Substitutions in a minibinder against a Bacillaceae DUF3221 protein

The starting design was a 68-residue minibinder modelled against a DUF3221 domain-containing protein from Bacillaceae. Nothing was measured experimentally; all structures and binding effects were computational predictions.

Target sequence: MKTWLVFIAAVWSVWLVGCSEPVGRYAIEGYVVRKEGGSILVVSSDPQDFRSTGGLKEFYNAILVSNAPARVNIGQKVQVWMDGGIAESYPGQGKAGKVLVVPSSPRDGASLSEEEAIRQALKQEESRLEQMIPVIRAVHYDKQADTWTIQIKDAHERTEFDVRIKDE

Starting binder: SFKFYTVILKGNKLIVNGKEHPIELPGTSGLKIKEVEDDNYEYIVHVFYNRSPDKPSAYLEVERERLQ

Predicted structure:
């Protein structure tokens, strides 16, 4: 139990201290990019720059969260409070205490929700994403083209790419 | 469905997909690991330490590079 629940103080402390970031009450805010069993993988879209301490220019926090509410689905943006510690790992690992779904504004003219567009993009690219921790960098709806664009980045590489989804 | 790698730090060991990689602390800031599954990538794990008596911490940053 200790080794699975050891709090990742480095992730939490570095996020709070290293960038003078105003830290909210949650451990992570990000998109749900995987769901399996009762666990969700939450990946932040907001990079941290750790070059001043010899780290990565774009660090994207990620936490595998067990005991997630069944209502939470791939493509939603969430805020997660942990029950107990976060393991010293990447992605971090811990149990959900509280999960709040961050509502998105409807896009004028869109039939899909942001969640649905993201979920379709992740499914469309699943072979490409198999060995990746995907960062959702941006989600845009173009009313004129009736098309969504989801910008995805590999958390471990500098590669970014766009995924286009028809609004249907 | 997605697959991904988890890198876990336990004491002086990195555990990648259940395989242990001993590291020497302190002074280790990167460890190249070869993922055996498809041999396409090396993973570089940066391990950083804050040794403050008040707020000791460690954190991991993972990057990968395609093998030639």
């Amino acid at each position: 139990m200790k080794t699975w629940l050891v709090f990742i103080a480095a992730v939490w402390s570095v996020w709070l201290v290293g960038c003078s970031e105003p830290v909210g009450r949650y451990a992570i805010e990000g998109y749900v990019v995987r769901k399996e069993g009762g666990s969700i993988l939450v990946v932040s879209s907001d990079p941290q720059d750790f070059r001043s301490t010899g780290g990565l220019k774009e660090f994207y926090n990620a936490i595998l969260v067990s005991n997630a509410p069944a209502r939470v689905n791939i493509g939603q943006k969430v805020q997660v409070w942990m029950d107990g510690g976060i393991a010293e790992s990447y992605p971090g690992q811990g149990k959900a205490g509280k999960v709040l779904v961050v509502p998105s504004s409807p896009r004028d003219g869109a039939s899909l929700s942001e969640e649905e567009a993201i979920r379709q993009a992740l499914k469309q690219e699943e072979s490409r994403l198999e060995q990746m921790i995907p960062v959702i960098r941006a989600v845009h709806y173009d009313k004129q083209a009736d098309t969504w664009t989801i910008q995805i980045k590999d958390a471990h590489e500098r590669t970014e790419f766009d995924v286009r989804i028809k609004d249907e | 469905s997605f697959k991904f790698y988890t890198v876990i730090l336990k004491g002086n060991k990195l555990i990648v997909n259940g395989k242990e990689h001993p590291i020497e602390l302190p002074g280790t800031s990167g460890l190249k690991i070869k993922e055996v599954e498809d041999d396409n990538y090396e993973y570089i794990v940066h391990v950083f330490y804050n040794r403050s008596p008040d707020k000791p911490s460690a954190y991991l940053e993972v990057e990968r590079e395609r093998l030639q």

The binder's first strand lay along a target loop, with Val7 and Leu9 hydrogen bonding, backbone to backbone, to target Tyr90 and Glu88. In its N-terminal loop, Phe4 rested on a largely nonpolar patch and Lys3 formed a salt bridge with target Glu130. Along its sixth strand, Glu61 met target Phe50, Leu56 and Phe59, Val62 met target Tyr90 and His156, and Arg64 paired with the target's acidic Asp154 and Glu157. This design served as the first lead.

The first mutant had glutamate in place of Lys10, a first-strand residue with no consistent target contact. Predicted target engagement was reduced relative to the current lead. Glu10 made no lasting contact either, but the binder shifted, losing the backbone bonds of Val7 and Leu9 while Phe2 moved onto target Leu41, Pro91 and Ile133. The charge reversal may have disturbed the strand's placement indirectly.

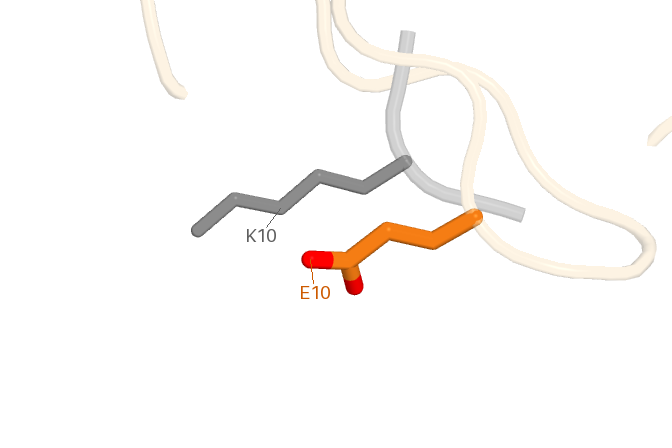
Glutamate (orange) in place of Lys10 (gray), with the old binder laid onto the new pose and no target residue (blue in other close-ups) near enough to draw. Here and below, any dashes link polar atoms that lie close in one sampled model; a bond that most other predictions lack is treated as absent in the text.

Tyrosine in place of the same Lys10 exchanged a flexible cation for an aromatic ring. The substitution was predicted to be detrimental to binding. No reliable pose emerged, and the contacts offered no explanation.

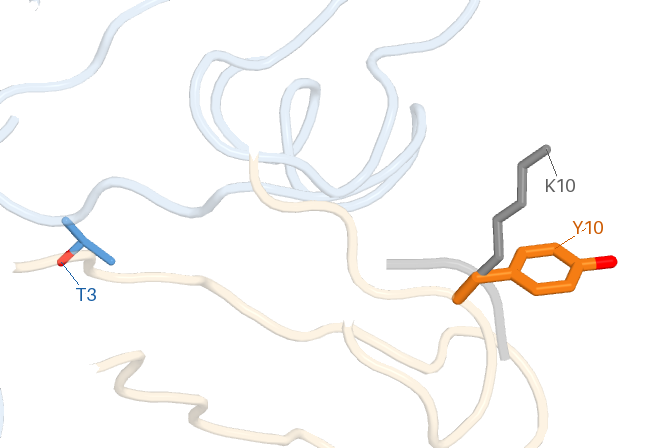
Tyrosine in place of Lys10, with target Thr3.

The next mutant combined arginine in place of Leu9, proline in place of Ser57 and aspartate in place of Glu63. Leu9 had bonded to target Glu88; on the sixth strand, Ser57 had no regular partner and Glu63 lay against target Leu56. Computed binding went down sharply, and the binder could not be placed with confidence. Proline may have disrupted its strand, though the three effects could not be separated.

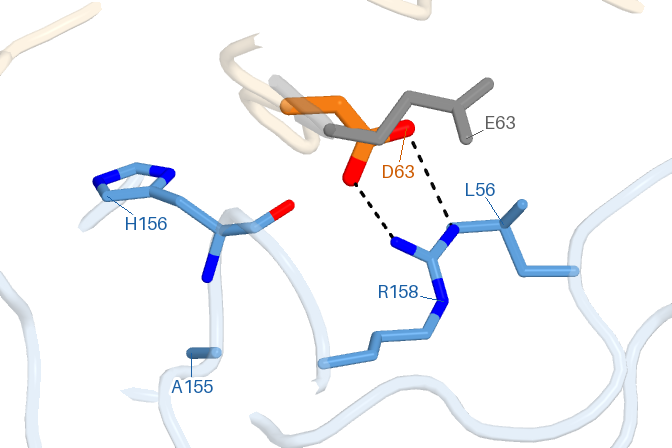
Aspartate in place of Glu63, with target Leu56, Ala155, His156 and Arg158.

Leucine in place of Ala58 enlarged a sixth-strand residue that had only grazed target Glu88. With leucine there, the binder was expected to bind worse than the current lead. Its pose was uncertain, but the site may have lacked room for a larger side chain.

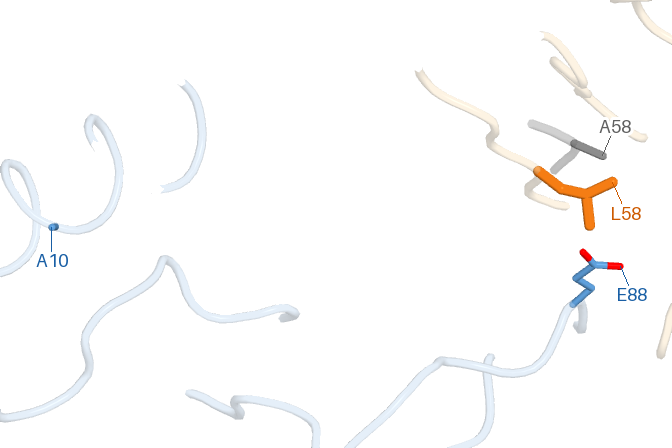
Leucine in place of Ala58, with target Ala10 and Glu88.

Another mutant carried tryptophan in place of Phe2, serine in place of Ile8 and threonine in place of Glu63. On the target, Phe2 had touched Val33, Arg34 and Leu129, Ile8 had touched Ser89, and Glu63 had touched Leu56. Predicted affinity declined steeply, with no dependable pose. Added bulk in the loop or lost hydrophobic packing in the first strand could have contributed.

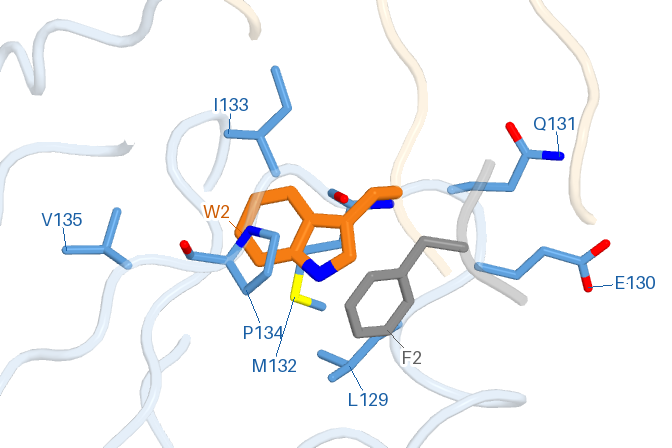
Tryptophan in place of Phe2, laid onto the earlier pose beside target residues Leu129 to Val135.

Isoleucine in place of Phe4 removed the ring that sat against target Arg34, Leu41, Leu64 and Pro91. Modelled engagement was comparable to that of the current lead, which was retained. Ile4 touched target Pro91 and Gln93 in a shifted pose that lacked the backbone bonds of Val7 and Leu9. Binder Phe2 took up target Leu41 and Pro91, and Ser1 gained a backbone bond to target Glu130, which may have compensated.

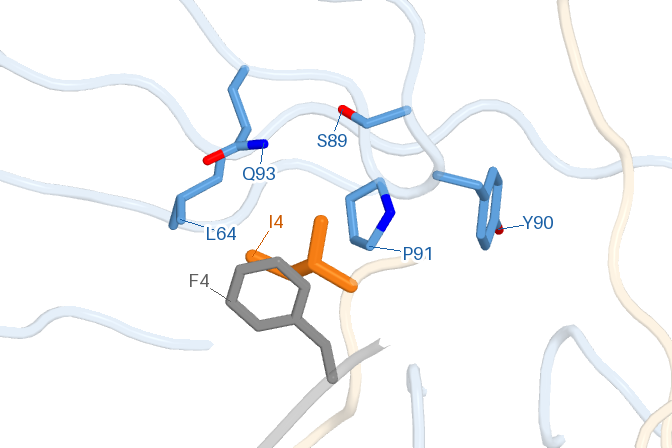
Isoleucine in place of Phe4, with the old binder laid onto the new pose near target Leu64, Pro91 and Gln93.

Glutamine in place of Lys10 put a neutral amide where lysine had lacked a stable target partner. For binding, this was computed to be detrimental, and the pose was unresolved. Acidic, aromatic and neutral polar replacements had all fallen short, suggesting an indirect role for the positive charge in this background.

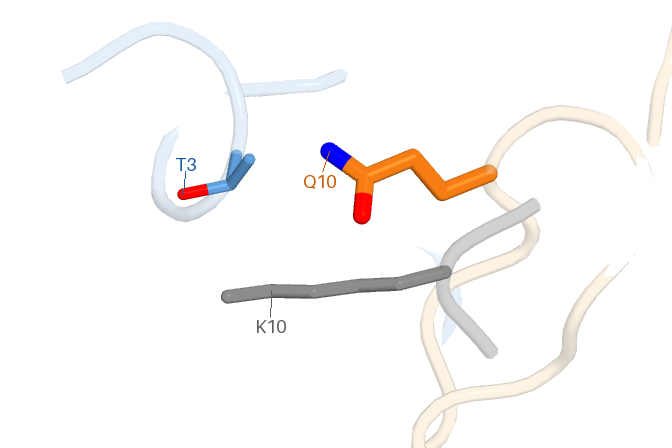
Glutamine in place of Lys10, laid onto the earlier pose near target Thr3.

Aspartate in place of Phe4 brought a short carboxylate to the ring's site among target Arg34, Leu41, Leu64 and Pro91. Predicted binding went far down, and no convincing complex formed. Since isoleucine had been tolerated, the position probably needed nonpolar character more than aromaticity, even with an arginine nearby.

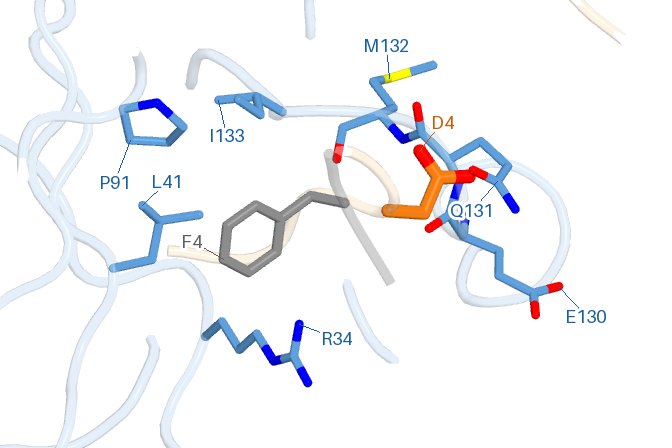
Aspartate in place of Phe4, laid onto the earlier pose near target Arg34, Leu41, Pro91 and Ile133.

The following mutant had glutamate in place of Lys10, tyrosine in place of His46 and arginine in place of Tyr59. Lys10 had no persistent contact, fifth-strand His46 had brushed target Leu56, and sixth-strand Tyr59 had skimmed target Phe50 and Thr53. With these substitutions, the binder was predicted to bind far better, and it became the current lead.

Tyr46 lay against target Gly55 and Leu56, Arg59 rested on target Phe50, and binder Tyr5 gained packing and a hydrogen bond with target His156. The larger ring at position 46 may have covered the target loop more fully, and arginine often stacks well on aromatic rings. Glu10 still had no steady partner and had been unfavorable alone, so the gain probably came from one or both of the others.

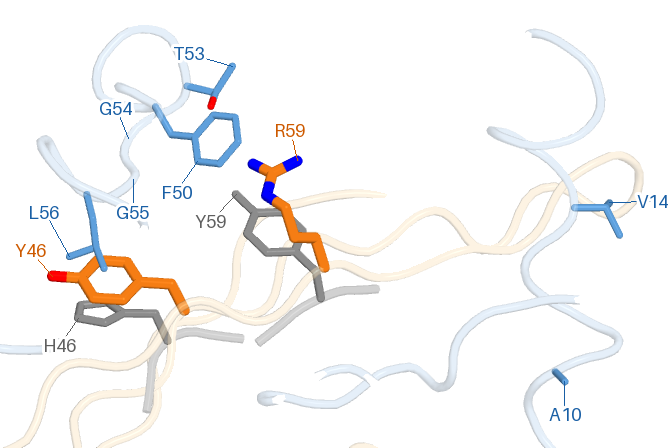
Arginine in place of Tyr59 and tyrosine in place of His46, with target Phe50, Thr53, Gly55 and Leu56.

On this new background, serine in place of Leu9 shortened the residue whose backbone bonded to target Glu88. Computed affinity declined greatly. Ser9 held no stable contact, the binder shifted, and Phe2 displaced Phe4 from target Leu41 and Ile133. Serine offers the same backbone groups, so the leucine side chain had probably helped hold the strand in position.

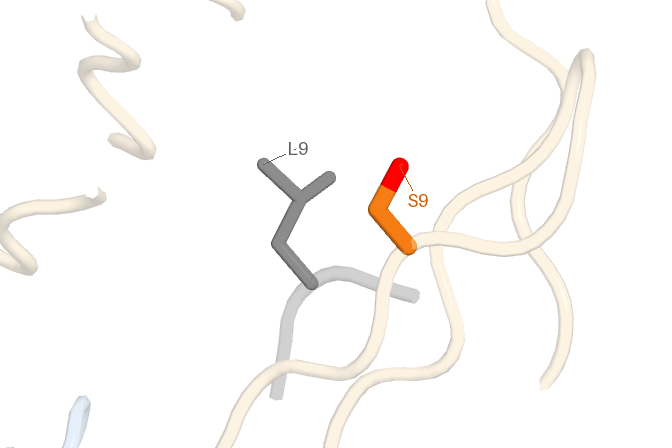
Serine in place of Leu9, with the old binder laid onto the new pose and no target residue near enough to draw.

Next came histidine in place of each of Tyr46, Val62 and Arg64. Tyr46 had covered target Gly55 and Leu56, Val62 had met target Tyr90 and His156, and Arg64 had bonded to target Gln131 and Asp154. Predicted engagement was greatly reduced relative to the current lead, without a trustworthy pose. Altering two contact patches together may have removed too much support, but no single substitution could be blamed.

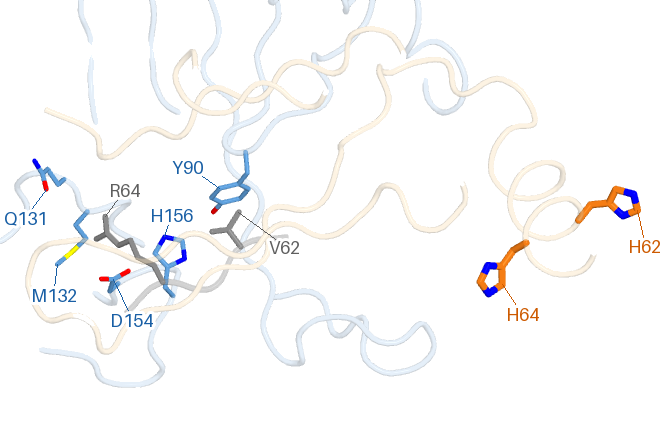
Histidine in place of Val62 and Arg64, laid onto the earlier pose near target Tyr90, Gln131, Asp154 and His156.

Arginine in place of Ser1 lengthened the N-terminal residue, which had lightly touched target Glu36. The substitution was predicted to be beneficial, and this mutant became the current lead. Arg1 made a backbone hydrogen bond to Glu36. Its positive charge may also have suited that acidic neighbor, although no salt bridge appeared.

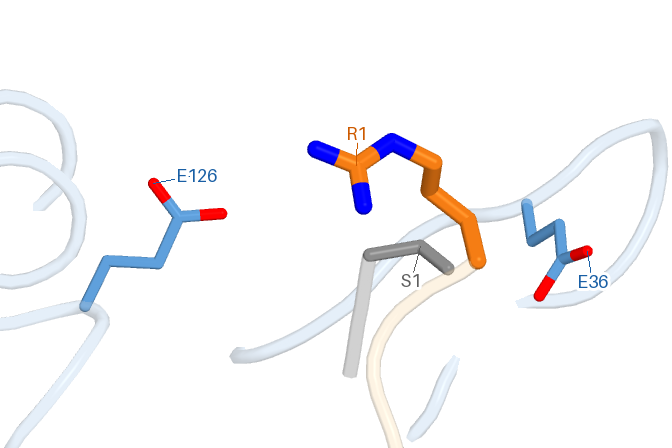
Arginine in place of Ser1, with target Glu36 and Glu126.

A further mutant had histidine in place of Lys3, tyrosine in place of Phe48 and histidine in place of Arg64. In the current lead, Lys3 only grazed target Arg34, Glu130 and Gln131, and fifth-strand Phe48 lay on target Thr53 and Gly55. Arg64 bonded to the target's Gln131 backbone and formed salt bridges with Asp154 and Glu157. Modelled binding stayed about level, and the lead was unchanged.

His3 contacted target Glu130 and Gln131, Tyr48 hydrogen bonded to target Thr53 and Gly55, and His64 bonded to target Asp154 and His156. The new hydrogen bonds may have offset the lost salt bridges.

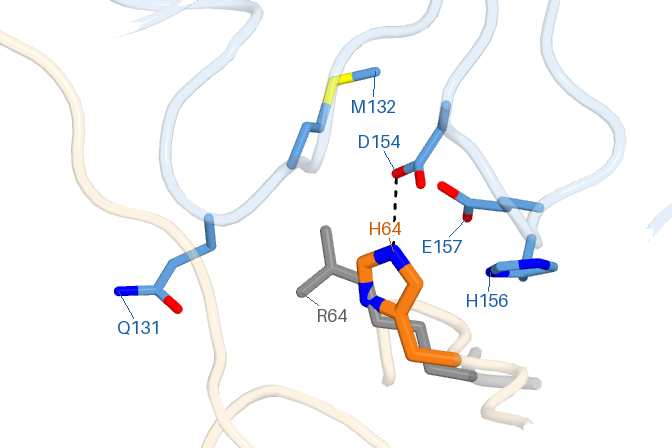
Histidine in place of Arg64, with target Gln131, Asp154, His156 and Glu157.

Methionine in place of Ala58 changed a residue that by now both touched target Glu88 and made a backbone hydrogen bond to it. With methionine there, the binder was expected to bind far worse. Met58 still touched Glu88, but the hydrogen bond was gone, as was the one from binder Tyr5 to target His156. Together with the leucine result, this suggested that close approach required a small side chain.

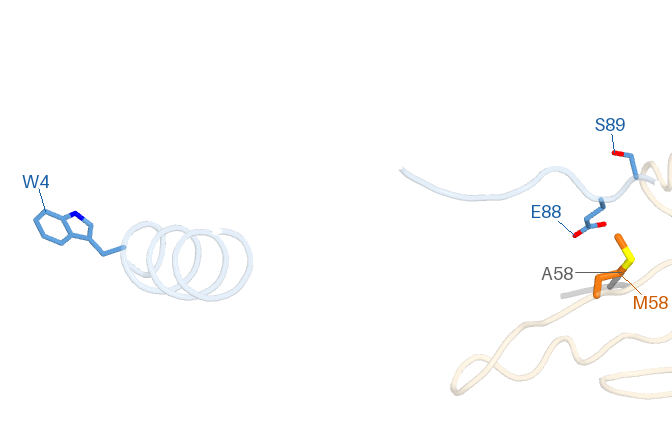
Methionine in place of Ala58, with target Trp4, Glu88 and Ser89.

Tryptophan in place of Phe2 was then tested alone, replacing a ring that lay against target Arg34 and Lys35. For this mutant, predicted affinity declined sharply, and no pose was well defined. The larger indole may not have fitted beside that target strand.

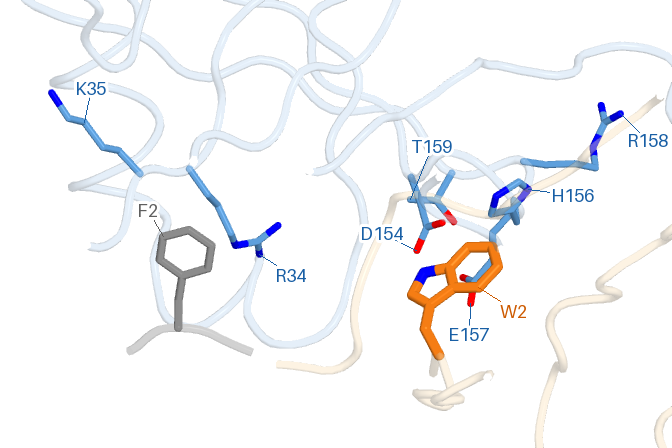
Tryptophan in place of Phe2, laid onto the earlier pose near target Arg34, Lys35, Asp154 and His156.

Another mutant combined glutamate in place of Val7, serine in place of Leu31 and alanine in place of Glu61. Val7 had paired with the backbone of target Tyr90, fourth-strand Leu31 had touched target Gly54, and Glu61 had nestled among target Phe50, Leu56 and Phe59, bonding to the Leu56 backbone. Computed engagement fell far below that of the current lead, and the binder's placement was uncertain. Both a disturbed first strand and lost contacts around target Leu56 were plausible causes.

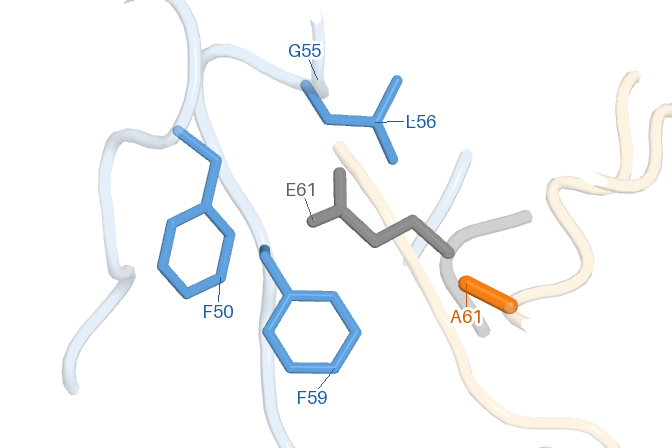
Alanine in place of Glu61, laid onto the earlier pose near target Phe50, Gly55, Leu56 and Phe59.

Proline in place of Tyr5 altered a loop residue that had touched target Ile133 and His156 and hydrogen bonded to the latter. For binding, the substitution was predicted to be beneficial, and it was carried forward. Pro5 sat against target Met132 and His156, while binder Arg64 gained packing with His156 and Phe2 left target Lys35. Proline's restricted backbone may have steadied the loop enough to outweigh the lost hydrogen bond.

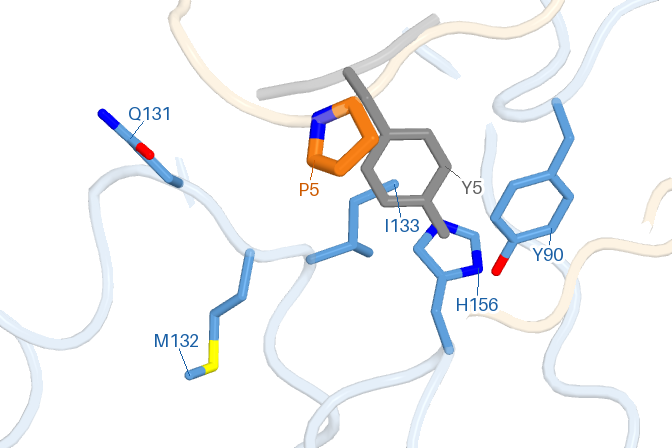
Proline in place of Tyr5, with target Tyr90, Met132, Ile133 and His156.

That mutant was the best design overall, with a confidently modelled interface and far better predicted binding than the start. It carried Arg1, Pro5, Glu10, Tyr46 and Arg59.

Final binder: RFKFPTVILEGNKLIVNGKEHPIELPGTSGLKIKEVEDDNYEYIVYVFYNRSPDKPSARLEVERERLQ

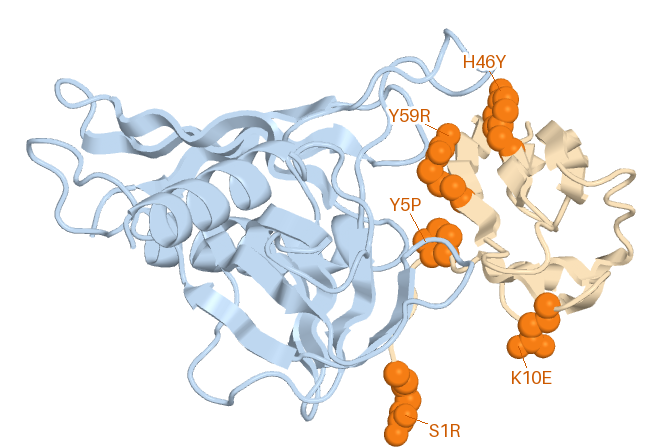
The final complex, with the target pale blue, the binder pale orange and the side chains that differ from the start as orange spheres.

The predictions favored a binder whose N-terminal loop presented arginine at position 1 near target Glu36, phenylalanine at 2 beside target Arg34, a hydrophobic residue at 4 by target Pro91, and proline at 5 against target Met132 and His156. The best design also kept the backbone bonds from positions 7 and 9 to target Tyr90 and Glu88, with leucine preferred at 9 and a small alanine at 58.

Against the target loop from Phe50 to Phe59, the favored arrangement used binder Tyr46, an aromatic ring at 48, Arg59 and Glu61. Binder Val62 and Arg64 covered target His156 and its acidic neighbors, although histidine at 64 was tolerated in one combination. These positions were only changed in groups, so their individual needs remained less certain. The single substitutions argued against aspartate at 4, serine at 9, tryptophan at 2, bulky side chains at 58, and replacing Lys10 on its own.